# Side-chain swaps in an antibody Fv against a clostridial CheY-domain protein

The target was the diverged CheY-domain-containing protein from *Clostridium*.

Target sequence: MSALVIGGDKLGKIKDELERRGFNKIEHISGRKSRDRKIRISNKAERADMVLVLTDFINHGVVTNLKNNVSNPNVIFSKKAWAFIEKALDGFTNTQIDSYF

Starting Fv: VH: EVQLVESGGGLVQPGGSLRLSCAASGFTISPLFMNWVRQAPGKGLEWVGEILDKSKRYTTHYAESVKGRFTISRDDSKNSLYLQMNSLKTEDTAVYYCARLGNWVSGNHPELRNLAPWGQGTTVTVSS VL: DIVMTQTPLSLSVTPGQPASISCKSSQSLDLGNTTIELNWVLQKPGQSPQRLIYEVSNRDSGVPDRFSGSGSGTDFTLKISRVEAEDVGVYYCMQEDYGPTFGQGTKLEIK

Here is the predicted structure of the unmutated complex.
């Protein structure tokens, strides 16, 4: 499974936790940079199995672009604090179980 | 044997319509993103559009030159990809290929790793 | 839209000699810690296209090790260490990071 994390400066614990949850391809994009990256960010977000958007550290225009232009049902918005991230990842796991059945 | 086979090409007048089909065998397309690519006579390759898999809600994207005139669809139960072409123009004259361009795959499918098949192509001629 | 520019557009090579093809994107394909979706495709005379290299530098199954890809940012290169007669055809770079687009192609011929 592939994961795309958008926002924050470094993955830190998020990388290890995603690996523990079975993600074998993990990509990371800082969301603070220029509008010419929005199309590429949207294209990456369409293609990942899961997209985790860290809203604390992302340009608001990137958030708006993701919401308006990305059809992937597995785009998850979370605050960076660990409790919120764990809840978001647990929510993704539960959604995948429900889709399977 | 992994194979993609296009069909449905032919001669059509400007403003006409054609429907192309692409049948896959030796592998399943259901967990894959699929693409149409065309090549005008004596010219290079031009991407036409893509259709994502079920996990991405079968979302489609198109090159600007065909947007609003062409529609990509798929039937995973028939292992097939389709291109509906409407309001055809002379500049749509090309060989049309179906292909897998990228490596994204839904779920755990090691048998589909590194498969990048292209069909043999089907010729569309738009001429009066 | 992203433009992919190949140089040269035509190559004539003596068998056994190296060849190098450049591909430049109008925008950087680097987003940092992401996979760069830059591919190389060969179309041999009278044949359908076939992918040779994916994600900049990875050879597809069955592609000889004389083919290698490299690059980052806006600049990408396909190298053939020793050209053989079977290598003739048109080589395309292709990116998927901004929606798929192809370079204009580089025709390789034997001298």

None of these binders was made or assayed, so all structures and outcomes are predictions.

## Mutant 1

The first mutant combined L:L31→E and L:E96→L (H: and L: mark the binder's heavy and light chains, target residues are unprefixed, and each chain is numbered sequentially). In CDR-L1, L:L31 lay against I29, R37, R40 and K44; in CDR-L3, the L:E96 backbone hydrogen-bonded to N43.

Predicted affinity barely moved, and the starting design remained the baseline. L:E31 formed a salt bridge with R37 but left I29 and K44, possibly an even trade. L:L96 kept the backbone bond.

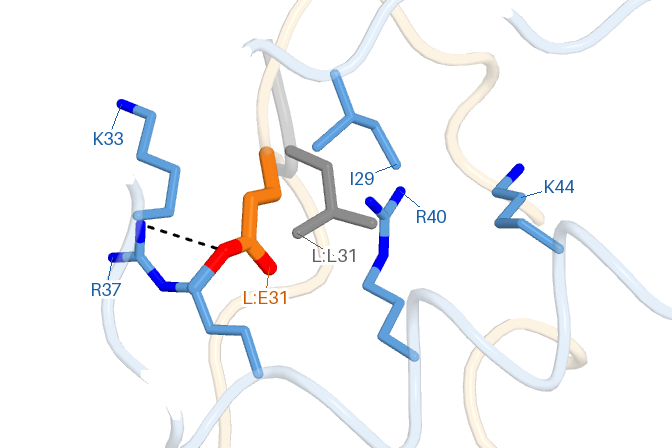
L:L31→E near I29, R37, R40 and K44, with the old side chain gray, the new one orange and target residues blue. Here and below, any dashes link polar atoms that lie close in one sampled model; the description keeps to bonds found in a majority of the models.

## Mutant 2

L:Y98→F removed the hydroxyl from a CDR-L3 ring resting on I39 and R40. The modelled interaction was essentially unchanged, and the swap was not kept. Phenylalanine still touched R40, suggesting that the hydroxyl mattered little at this stage.

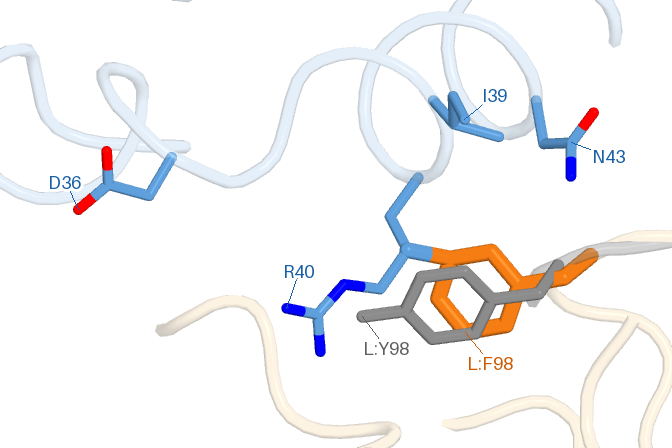
L:Y98→F beside I39 and R40.

## Mutant 3

H:F33→Y, H:R57→Y and L:L31→V altered, respectively, a CDR-H1 contact with R47, a CDR-H2 contact with P73 and the leucine beside I29 and R40. The mutant greatly underperformed in silico and was dropped. No reliable binding arrangement emerged, and no single swap could be blamed.

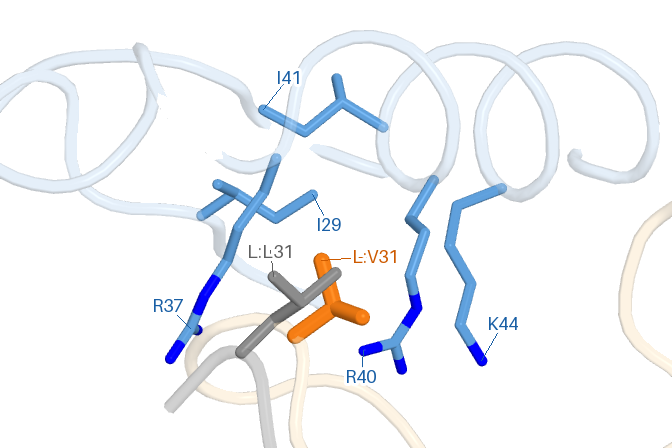
L:L31→V among I29, R37, R40 and K44.

## Mutant 4

H:K56→Y and H:R57→Y in CDR-H2 accompanied L:E37→Q in CDR-L1. The lysine had touched E46, R47, N72 and the A48 backbone, the arginine had met P73, and the glutamate had paired with K25 and K44.

Predicted affinity decreased sharply, leaving the baseline in place. The complex could not be modelled confidently; removing three interface charges together may have been too disruptive.

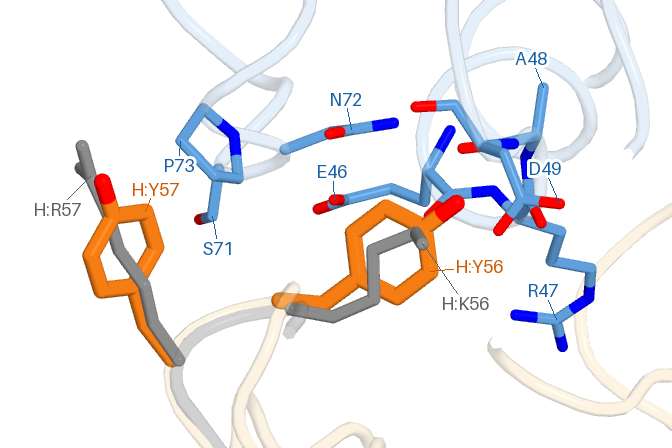
H:K56→Y and H:R57→Y, superimposed on the earlier pose, near E46, R47, N72 and P73.

## Mutant 5

L:D97→S replaced a CDR-L3 aspartate that made a salt bridge with K44 and a backbone hydrogen bond to N43. The mutant roughly matched the baseline in silico and was set aside. Serine only grazed N43, and L:E37 lost its bridge to K25. The contacts did not explain why these losses were tolerated.

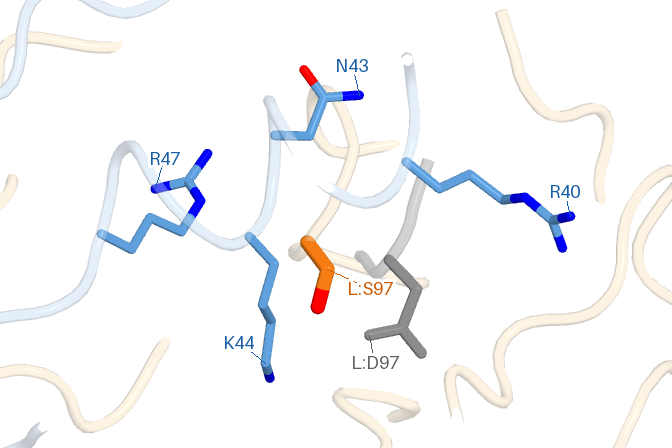
L:D97→S beside N43 and K44.

## Mutant 6

L:T34→Y, L:E55→F and L:D97→Y put an aromatic ring into each light-chain CDR. The threonine had contacted E27 and I29, while the acids had paired with K25 and K44, respectively.

This was a far poorer predicted binder and was discarded. Its position on the target was uncertain, though added bulk and lost charge pairing were plausible causes.

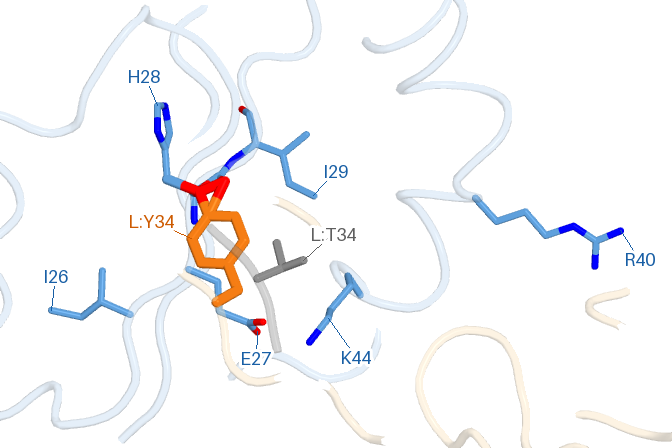
L:T34→Y near E27, I29 and K44.

## Mutant 7

L:L31→W and L:G32→Y enlarged adjacent CDR-L1 residues, alongside L:E96→T. The leucine had touched I29, R37, R40 and K44, the glycine had brushed R37, and the glutamate's backbone had bonded to N43.

The modelled interaction became much weaker, so the baseline stood. No dependable structure was obtained, but two large neighbouring rings may have crowded the loop.

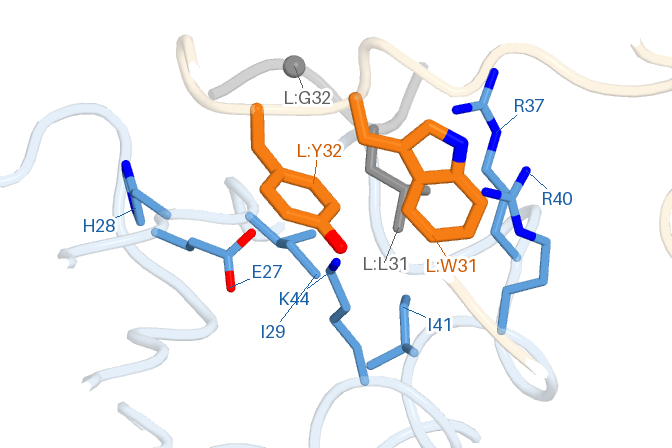
L:L31→W and L:G32→Y near I29, R37 and R40.

## Mutant 8

L:L31→Y alone replaced the leucine lying against I29, R37, R40 and K44. Predicted affinity increased, and this mutant became the baseline.

Tyrosine rested on R40, while L:T34 gained a hydrogen bond to R40 and contact with K44; L:S28 lost its backbone bond to R40. Aromatic rings pack well against arginine, and this pairing, with the adjusted loop contacts, probably supplied the gain.

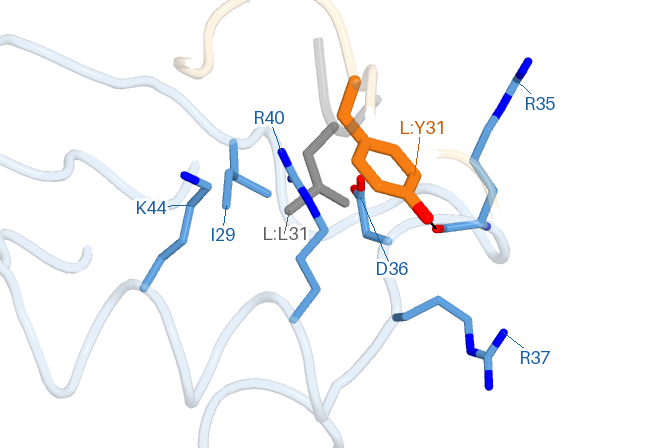
L:L31→Y among I29, D36, R40 and K44.

## Mutant 9

H:T59→Q in CDR-H2 was paired with L:N33→M in CDR-L1. The threonine had hydrogen-bonded to S71; the asparagine had lain against the target's strand residue H28, bonding backbone to backbone.

A large decrease in predicted affinity ruled the pair out. Without a trustworthy model of the complex, the cause remained unresolved.

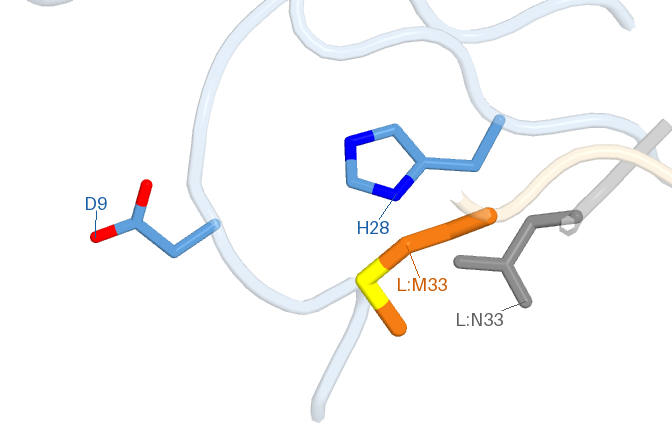
L:N33→M beside target residues D9 and H28.

## Mutant 10

L:Y31→F, L:D97→L and L:Y98→S changed three neighbours of R40. Both tyrosines had leaned on it, and the aspartate had formed salt bridges with it and K44.

The mutant underperformed in silico and was not retained. L:F31 packed broadly, reaching I29 and I41, and L:S98 hydrogen-bonded to N43, but L:L97 offered R40 and K44 only nonpolar contact. Removing an acid and a ring together from this basic patch may have outweighed the new packing.

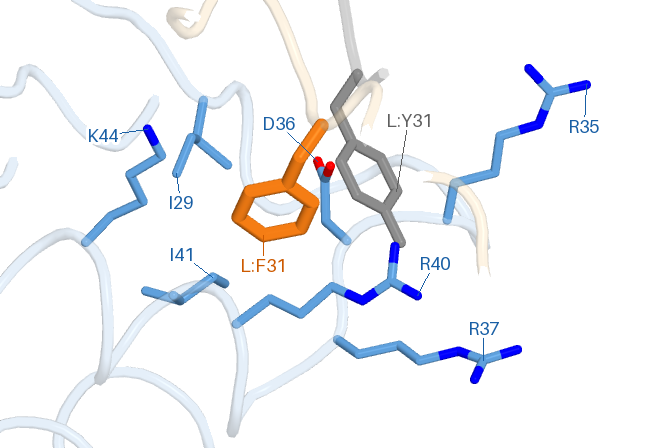
L:Y31→F among I29, D36, R40, I41 and K44.

## Mutant 11

H:T59→S, H:W104→D and L:N33→Y replaced residues contacting the target's S71, R47 and H28, respectively. Predicted affinity held about level, and the baseline stayed.

H:S59 bonded to E46 instead, and L:Y33 preserved the backbone bond. In CDR-H3, H:D104 formed a salt bridge with R47, perhaps compensating for the lost tryptophan packing.

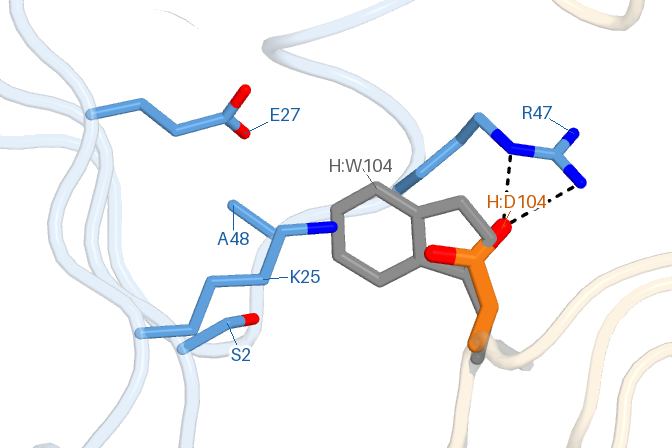
H:W104→D near K25 and R47.

## Mutant 12

L:T34→V exchanged a hydroxyl for a methyl in a residue that touched E27, I29 and K44 and hydrogen-bonded to R40. The modelled interaction weakened, so threonine stayed.

Valine preserved the packing but not the hydrogen bond, and losses elsewhere included the H:K56 salt bridge with D49. These charged surroundings may suit a modestly sized polar residue.

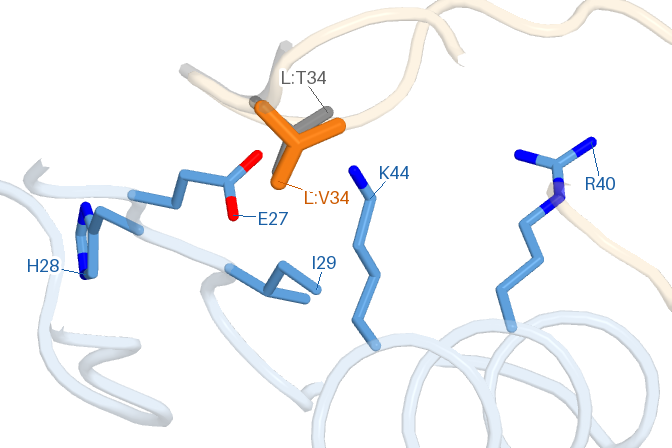
L:T34→V among E27, I29, R40 and K44.

## Mutant 13

H:W104→M replaced the ring against R47, and L:T34→H the threonine bonded to R40. The pair made no appreciable difference in silico and was not adopted.

Methionine touched K25 and R47; histidine touched E27 and K44 without bonding to R40. That particular bond therefore seemed dispensable, although methionine could have masked a cost.

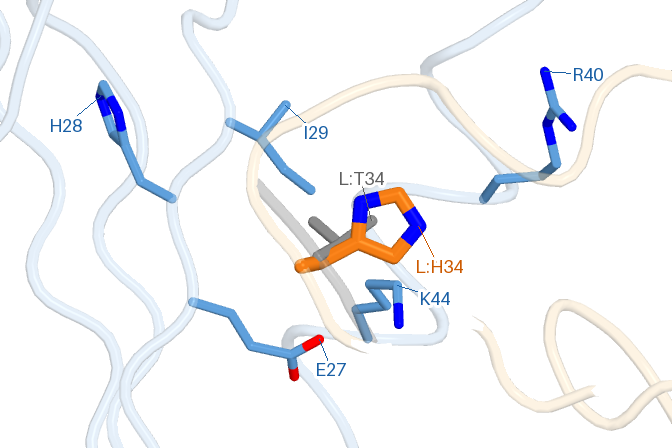
L:T34→H near E27, R40 and K44.

## Mutant 14

L:Q27→M in CDR-L1 came with L:D97→E. The glutamine had hydrogen-bonded to R37, and the aspartate had paired with R40 and K44. The result was a better predicted binder, and both swaps entered the baseline.

Methionine scarcely reached R37, while glutamate retained both salt bridges and the backbone bond to N43. Its extra length may have improved their geometry, although no new contact explained the gain.

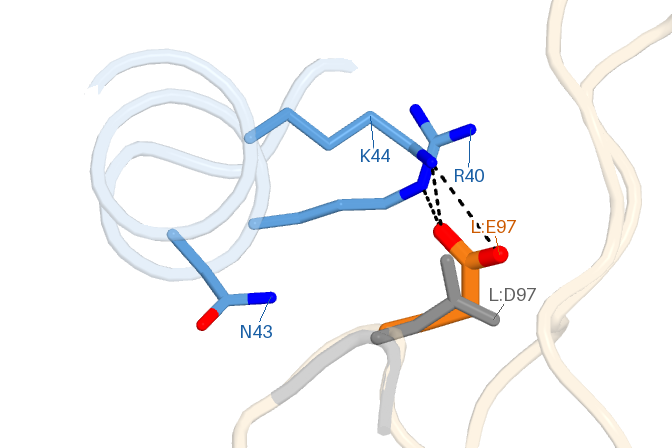
L:D97→E beside R40, N43 and K44.

## Mutant 15

L:G32→E, L:T35→M and L:E37→Y all lay in CDR-L1. The glycine had no consistent partner, the threonine touched K25 and bonded through its backbone to E27 and K44, and the glutamate paired with K25.

The modelled interaction grew stronger, and all three were carried forward. L:E32 touched I29 and hydrogen-bonded to S30, despite the nearby like charge of D36. L:Y37 packed against and hydrogen-bonded to both K25 and E27, while L:M35 kept the backbone bond to E27. Fuller engagement of this target strand probably helped, but no swap was isolated.

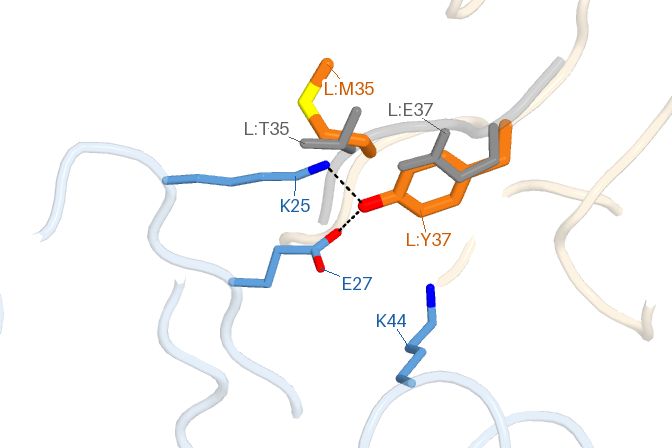
L:E37→Y and L:T35→M near K25, E27 and K44.

## Mutant 16

L:M27→Q restored the original residue where methionine now rested on R37. Predicted affinity was much the same, and methionine was retained. Glutamine hydrogen-bonded to R40 instead. This tolerance suggested that L:D97→E had driven the gain in mutant 14, although the surrounding loop had since changed.

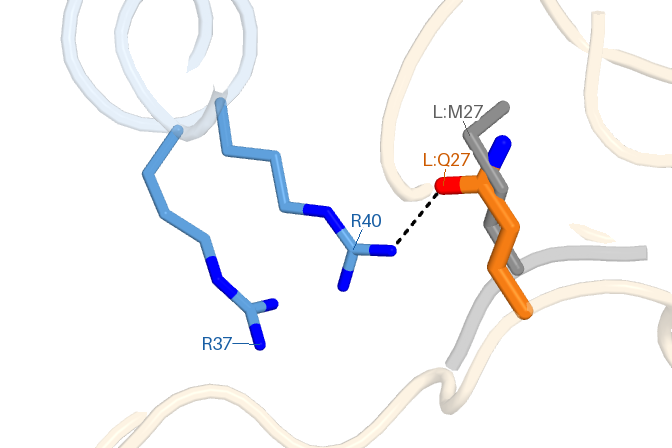
L:M27→Q beside R37 and R40.

## What the predictions favored

Mutant 15 was the best design and a far better predicted binder than the start, with a confidently modelled interface. It carried L:Q27→M, L:L31→Y, L:G32→E, L:T35→M, L:E37→Y and L:D97→E.

Final Fv: VH: EVQLVESGGGLVQPGGSLRLSCAASGFTISPLFMNWVRQAPGKGLEWVGEILDKSKRYTTHYAESVKGRFTISRDDSKNSLYLQMNSLKTEDTAVYYCARLGNWVSGNHPELRNLAPWGQGTTVTVSS VL: DIVMTQTPLSLSVTPGQPASISCKSSMSLDYENTMIYLNWVLQKPGQSPQRLIYEVSNRDSGVPDRFSGSGSGTDFTLKISRVEAEDVGVYYCMQEEYGPTFGQGTKLEIK

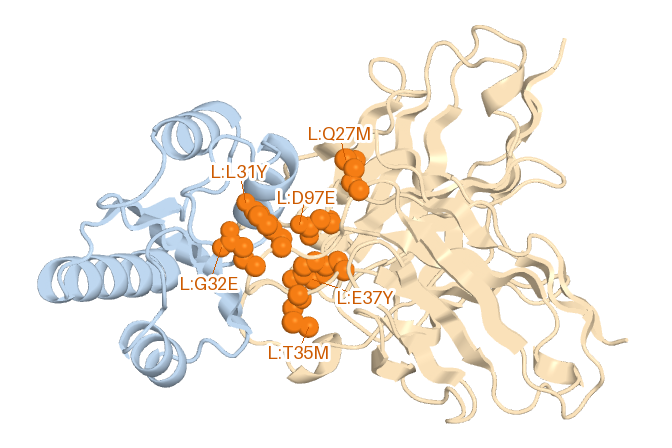
The final complex, with the target pale blue, the binder pale orange and side chains differing from the start as orange spheres.

At the basic helix bearing R40 and K44, the predictions favored tyrosine at L:31, the only gain from a lone swap, and probably glutamate at L:97, with an aromatic ring retained at L:98. Along K25 to S30, they favored L:E32, L:M35 and L:Y37 as a set, plus a modestly sized polar residue at L:34. Backbone bonds from L:33 and L:96 could survive a change of side chain. Unchanged residues completed the interface: H:F33 and H:W104 packed against R47, while H:E50, H:K56 and L:E55 supplied opposite charges to R47, D49 and K25, respectively.

The predictions disfavored valine at L:34, the pairing of H:Q59 with L:M33, and the combination that stripped both the L:97 acid and the L:98 ring. Every mutant that introduced several aromatic residues at once also fared much worse in silico, although the individual swaps responsible remained unidentified.